# Designing a minibinder against translation initiation factor IF-1

The target is translation initiation factor IF-1.

Target sequence: MKGNRKRKRKDITRENTRQESLESTKDSAIRVPGIALESLPGNLFTVELTENGHKVVAYLAGKMMKHKIWVLPGDQVTVELSPYDLSRGRIIWRKPEK

Starting binder sequence: GYVEAFELFDEIFDAPDEAARTLDAREARRVFERNTRRIRAMPLSPEEARDVELVIAANREVLLITEAGVREKRRRAAQ

Predicted complex (target, then binder):
Amino acid sequence: MKGNRKRKRKDITRENTRQESLESTKDSAIRVPGIALESLPGNLFTVELTENGHKVVAYLAGKMMKHKIWVLPGDQVTVELSPYDLSRGRIIWRKPEK
Amino acid sequence: GYVEAFELFDEIFDAPDEAARTLDAREARRVFERNTRRIRAMPLSPEEARDVELVIAANREVLLITEAGVREKRRRAAQ
């Protein structure tokens, strides 16, 4: 069974709303807010960056998966961009659903 | 398993930051090759295997861009 793409998670957890530090030990990391638009195969997502409207492809961070935090189209997310390829990133945070 | 594969992808994603700081992409390539080998050795379902191969291909493209970017910056610094 593929457990990574079609999950609908409003109840996953309020406990998983813990903010991972966006100013952690990678202070030079480029972290930008976005909206997940489309779920792609491979637990990849097209994300529209809210500040400039550009679209990037980002994978769901393994750390989030370990804590059972999933992303669905429409979710507000933070993407950490690759330093050499700003069209690629990693989703590191999802806004909790109340 | 599948979640562990994505934790190994996290390590691959982090490696280019060091390449940018040191102008040396060799560690990024080592991490990519090592972790890709580990992921491919995992007992994954056919569907999971297809998924991780898509991410591996994307990571390879980023590695190539990283290596090219490092080469260009080293070239400019040597002028």

Every structure and binding outcome described here is computed, and none has been measured.

## Round 1

With the starting design as the reference, what does F13->W do in the binder's first helix? Predicted binding is greatly reduced. W13 keeps the packing of F13 against target Y59, E80, L81, S82, G89 and R90, and adds a hydrogen bond to E80. However, binder D10 loses its backbone hydrogen bond to target Y59, and binder P16 leaves target P83. In this setting, the larger ring may displace its neighbours.

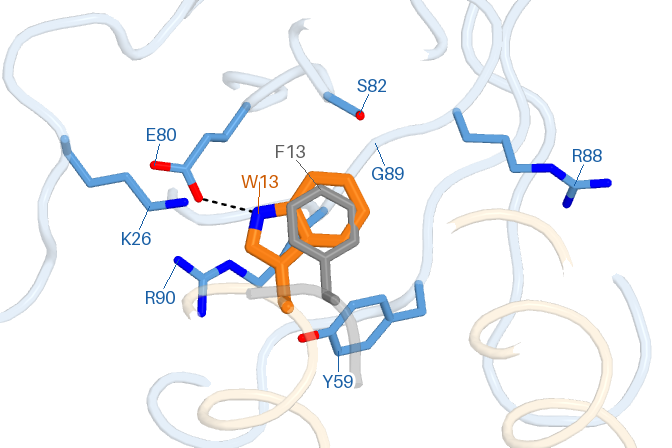
F13->W near target Y59, E80 and R90, with the old side chain in gray, the new one in orange and target residues in blue. In every panel, a dashed line is a polar contact in that particular model; the text follows the consensus of the predictions, so the two can differ.

## Round 2

How do two aromatic substitutions in the third helix, L54->W/T66->Y, fare? The variant ranks lower. The new rings reach only the old partners, target P41 and Y84 respectively. Some packing appears elsewhere, but binder D10 loses its hydrogen bonds to target Y59, which may outweigh that gain.

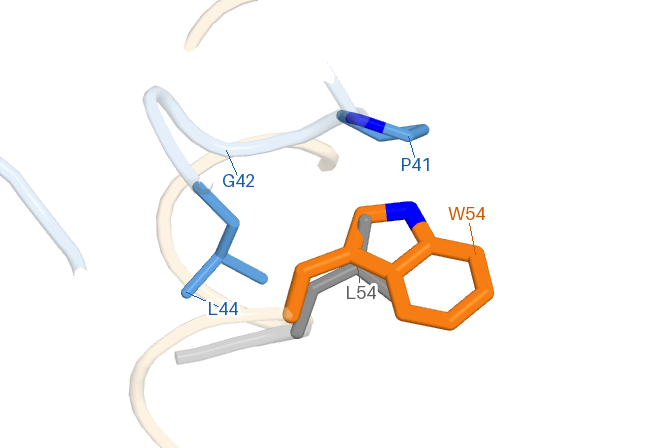
L54->W beside target P41, G42 and L44.

## Round 3

What happens when V3->E puts a charge near the binder's N-terminus? It is predicted to be very harmful. V3 rests against target M65 and K66, whereas E3 only grazes M65 and forms no salt bridge with the lysine. This spot appears to prefer a nonpolar side chain.

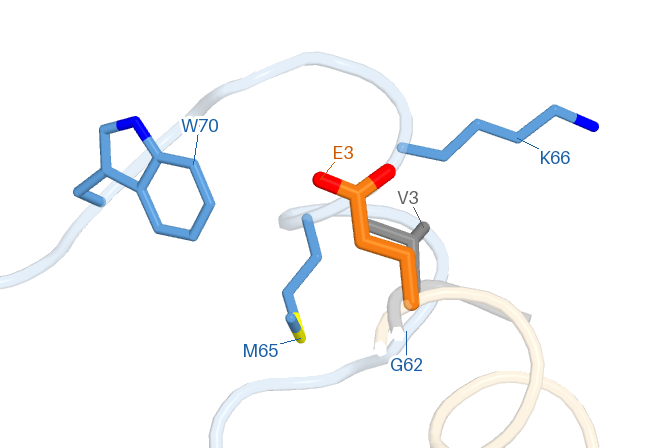
V3->E beside target G62, M65, K66 and W70.

## Round 4

Where does F6->L/A19->D rank? Far below the reference. Binder F6 lies against target N43, Y59 and M65, while binder A19 hardly reaches target Y84. The variant cannot be placed reliably on the target, so its contacts are unknown. Losing the ring is a plausible cause, though the new charge could contribute.

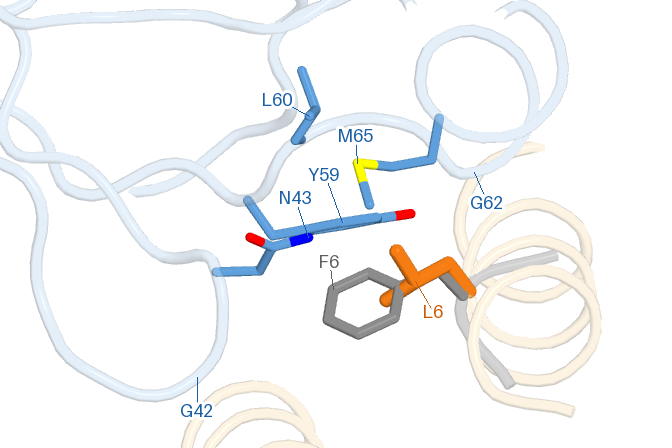
F6->L with target N43, Y59 and M65.

## Round 5

What about F6->G/E48->H? This pair is expected to reduce affinity sharply. Glycine gives up the packing of F6 and merely brushes target G62 and M65, and it also tends to destabilize helices. Binder position 48 makes no lasting target contact with either side chain, so suspicion falls mainly on the missing ring.

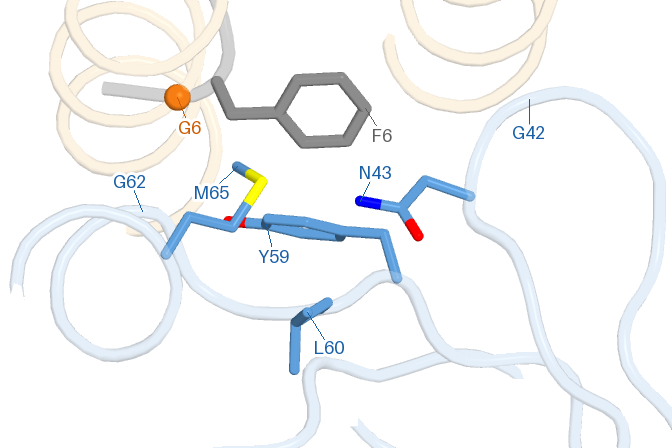
F6->G with target N43, Y59, G62 and M65.

## Round 6

How does the design respond to D10->N/A19->E? Predicted binding drops steeply. Binder D10 hydrogen-bonds to target Y59 and the backbone of G62 and K63, touches A61 and forms a salt bridge with R90. Neutral asparagine cannot supply that bridge. This may explain the result, but the variant has no dependable bound model, and position 19 changes too.

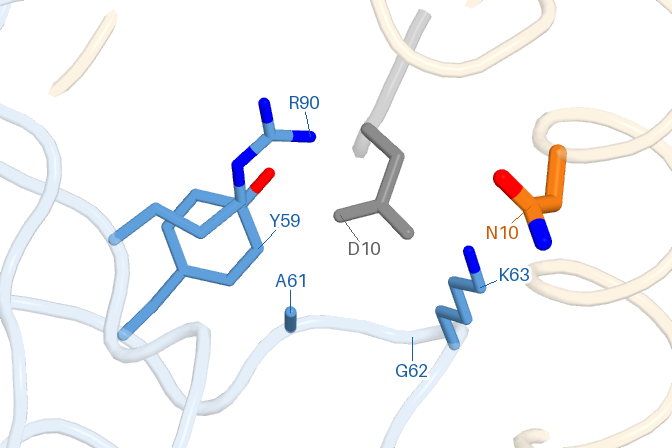
D10->N, with the variant laid onto the earlier design's pose, near target Y59, G62, K63 and R90.

## Round 7

What comes of trading a charge for a ring with D17->F? Predicted binding is improved, and this design becomes the reference. D17 forms a salt bridge with target K26 but sits near the like-charged target E80. F17 instead lies against target A29, E80 and P83. Added packing and relief of repulsion seem to be worth more than the bridge.

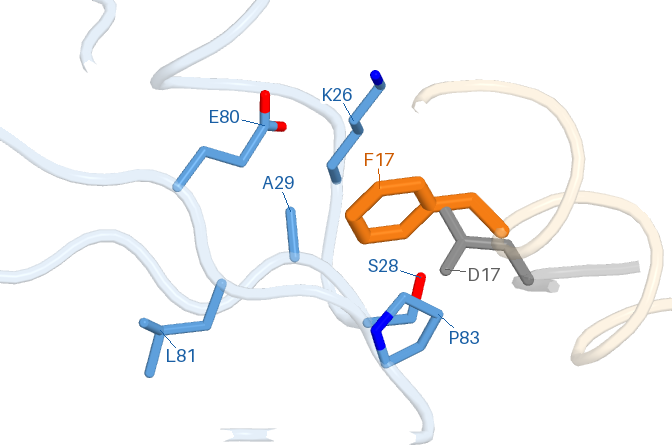
D17->F among target K26, A29, E80 and P83.

## Round 8

Does D51->G/V55->T shift the ranking? It stays about the same, and the reference is kept. Both original residues touch target G42. G51 nearly loses that contact, while the hydroxyl-bearing T55 hydrogen-bonds to the G42 backbone. The effects may cancel, or both may be small.

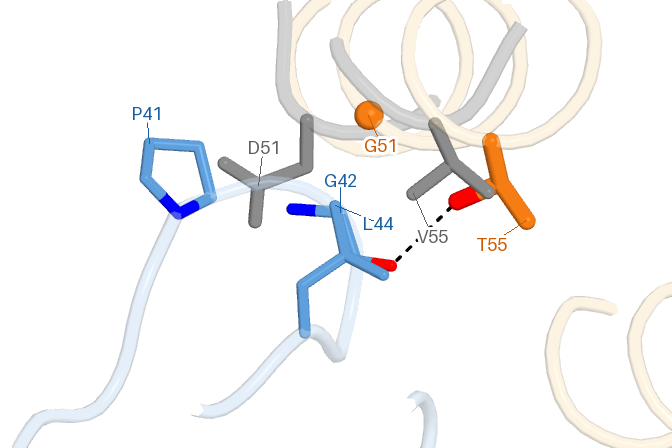
D51->G/V55->T beside target P41, G42 and L44.

## Round 9

What is the effect of D14->L/I65->R? The pair is predicted to be harmful. L14 escapes the repulsion between D14 and target E80 but surrenders a salt bridge with target R90. Binder R65 gains a bridge to target D85 and loses the isoleucine's packing on Y84. Binder D10 also lets go of target Y59 and A61, so the cost may extend beyond the substituted positions.

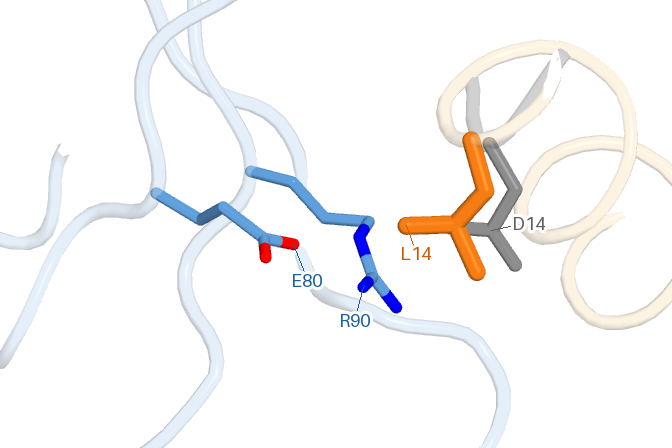
D14->L beside target E80 and R90.

## Round 10

How does F13->W/N59->H compare with the reference? It ranks higher, and both substitutions are carried forward. W13 covers much the same patch as F13 and hydrogen-bonds to target E80. Binder H59 rests against target Y59, where the asparagine had no stable contact.

Unlike in round 1, binder D10 keeps its backbone hydrogen bond to target Y59. Both F17 and H59 are new since then, so the reversal suggests that tryptophan's value depends on its surroundings without showing which change matters.

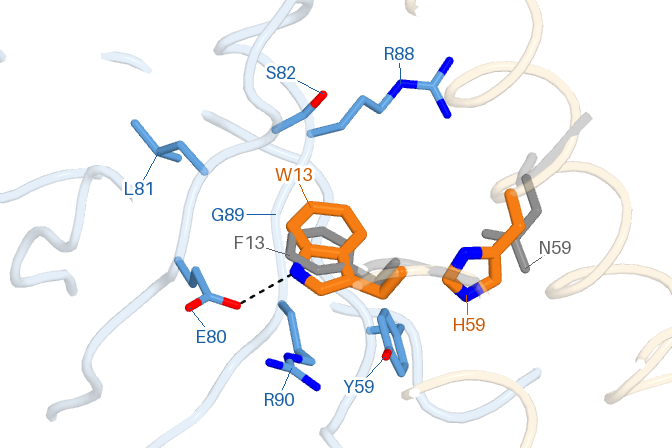
F13->W/N59->H with target Y59, E80, S82 and R90.

## Round 11

What does the smaller hydrophobic side chain of F17->L bring? Predicted binding is reduced. In the reference, F17 spans target T25, A29, E80 and P83, while L17 reaches only P83. Binder P16 also slips off that proline. Leucine seems to cover too little of the patch in this design.

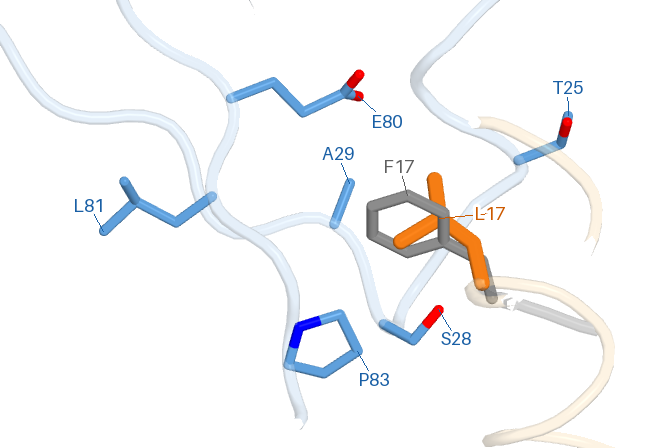
F17->L among target T25, A29, E80 and P83.

## Round 12

What follows from adding two rings with P16->F/A58->F? The pair is expected to enhance affinity and joins the reference. F16 touches target P83, as the proline did. Binder A58 scarcely reaches target R88, but F58 spreads across target L44, V57, A58, Y59 and R88. That is the most visible gain, although replacing proline may also steady the first helix, and neither substitution is tested alone.

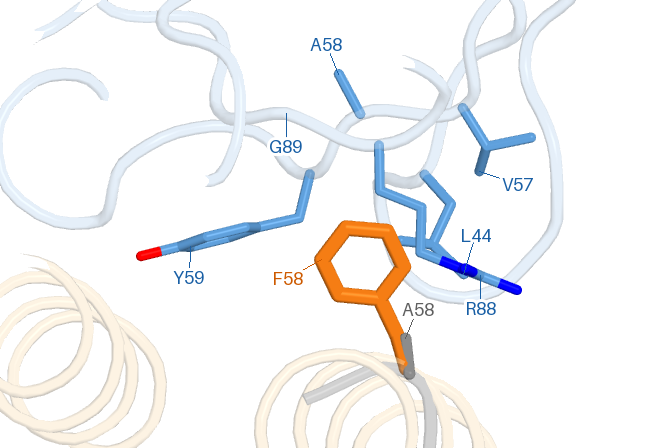
Binder A58->F with target L44, V57, A58, Y59 and R88.

## Round 13

How does D10->W/W13->Y turn out? It ranks far lower. Y13 keeps the packing of W13 and hydrogen-bonds to the target backbone at E80, S82 and R88. W10 leans on target A61, R90 and I92 and makes a backbone hydrogen bond to R90. Gone are the aspartate's salt bridge and its bonds to target Y59, G62 and K63. Together with round 6, this suggests that the small carboxylate is hard to replace.

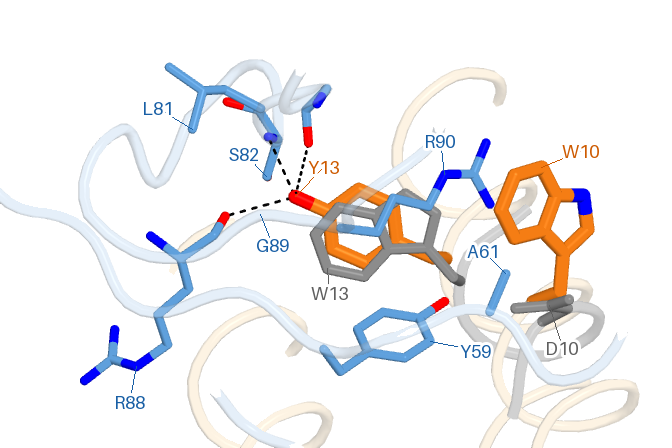
D10->W/W13->Y near target Y59, A61, E80, S82 and R90.

## Round 14

What difference does R21->K/E61->R make? Predicted binding is essentially unchanged, so the reference stands. Binder position 21 has no persistent target contact either way. E61 only skims target R88, whereas R61 packs against it, perhaps offsetting the repulsion between their positive charges.

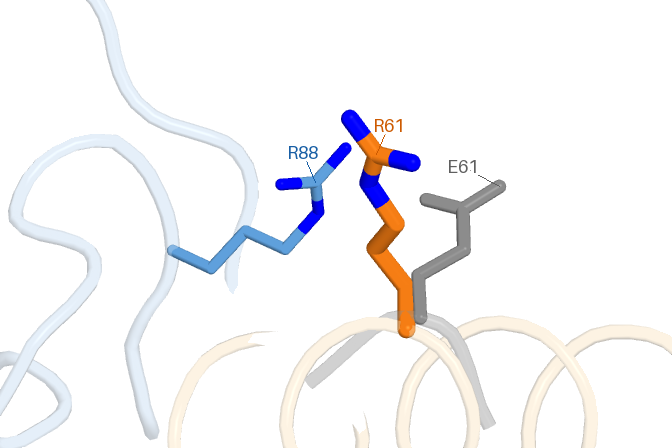
E61->R beside target R88.

## Round 15

Where does F9->M/F58->S land? About level with the reference, which is retained. M9 preserves both the packing and the backbone hydrogen bond of F9 with target Y59. S58 trades the ring's broad contact for a hydrogen bond to target R88, while binder V55 picks up target L44 and Y59. This may compensate, and it cautions against crediting round 12 to F58 alone.

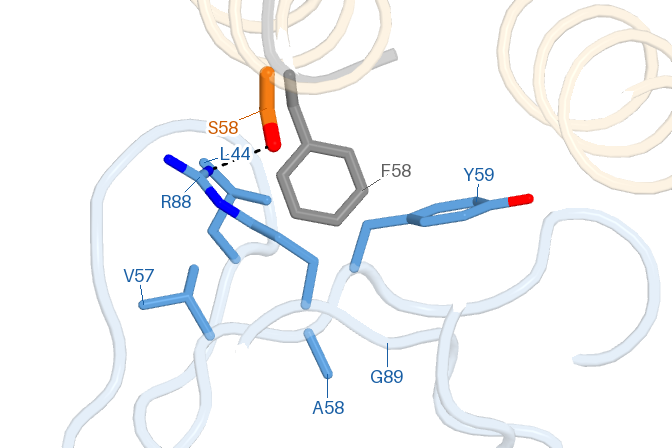
F58->S with target L44, V57, Y59 and R88.

## Round 16

What does Y2->F/G69->A do? It is predicted to be harmless but brings no clear gain and is not kept. Without the hydroxyl, F2 loses a hydrogen bond to target N43 while staying on M65. Binder A69 settles against target Y84, which glycine hardly reached, and binder K73 joins it. These changes may balance.

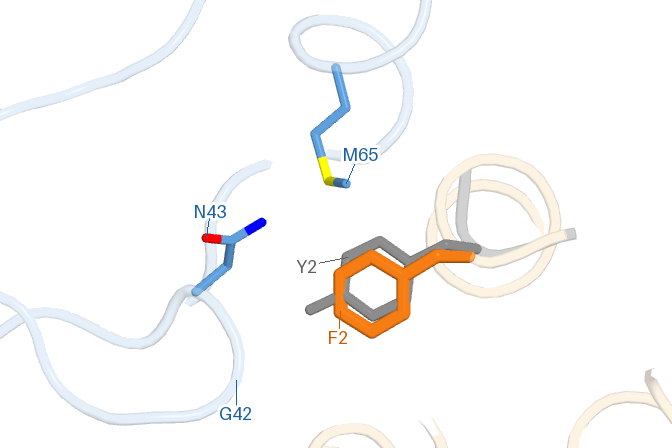
Y2->F beside target G42, N43 and M65.

## Round 17

How does F17->L/L23->V fare? Predicted binding is about the same, and the reference remains. L17 keeps target E80 and P83 but loses A29, and binder F16 leaves P83. In the binder's loop, V23 drops the leucine's faint contact with target Y84. The contacts do not clearly explain why L17 is tolerated here and not in round 11.

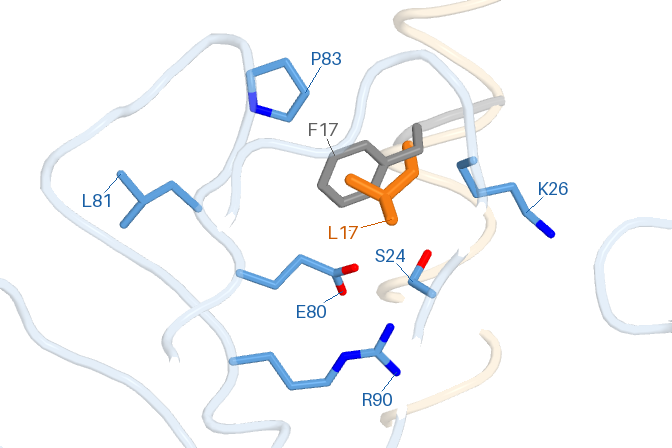
F17->L, with the old binder laid onto the new pose, near target K26, E80 and P83.

## What the predictions favor

The best design comes from round 12, carries F13->W/P16->F/D17->F/A58->F/N59->H and ranks far above the start, with a confidently modelled interface.

Final sequence: GYVEAFELFDEIWDAFFEAARTLDAREARRVFERNTRRIRAMPLSPEEARDVELVIAFHREVLLITEAGVREKRRRAAQ

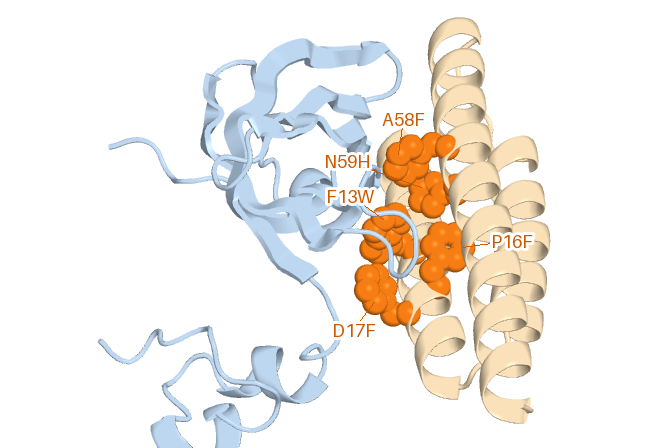
The whole final complex, with the target in pale blue, the binder in pale orange and side chains that differ from the start as orange spheres.

The predictions favor a first helix built around binder D10, whose carboxylate meets target R90 and the backbone of G62 and K63. Around it, they favor a nonpolar residue at binder position 3 against target M65, and an aromatic ring at 6 against target N43, Y59 and M65. Binder position 13 suits an aromatic too, with tryptophan favored only in the company of F17 and H59. At binder position 17, beside target E80 and P83, phenylalanine is preferred to aspartate, and leucine is less dependable.

The third helix appears more forgiving. Binder F58 and H59 lie against target Y59, although serine at 58 is tolerated alongside M9, and binder I65, T66 and V70 cover target Y84.

The changes to avoid are a negative charge at binder position 3 and, judging from paired substitutions, shrinking F6 or replacing D10. New contacts elsewhere also tend to rank poorly when they come at the expense of the hydrogen bonds between binder D10 and target Y59.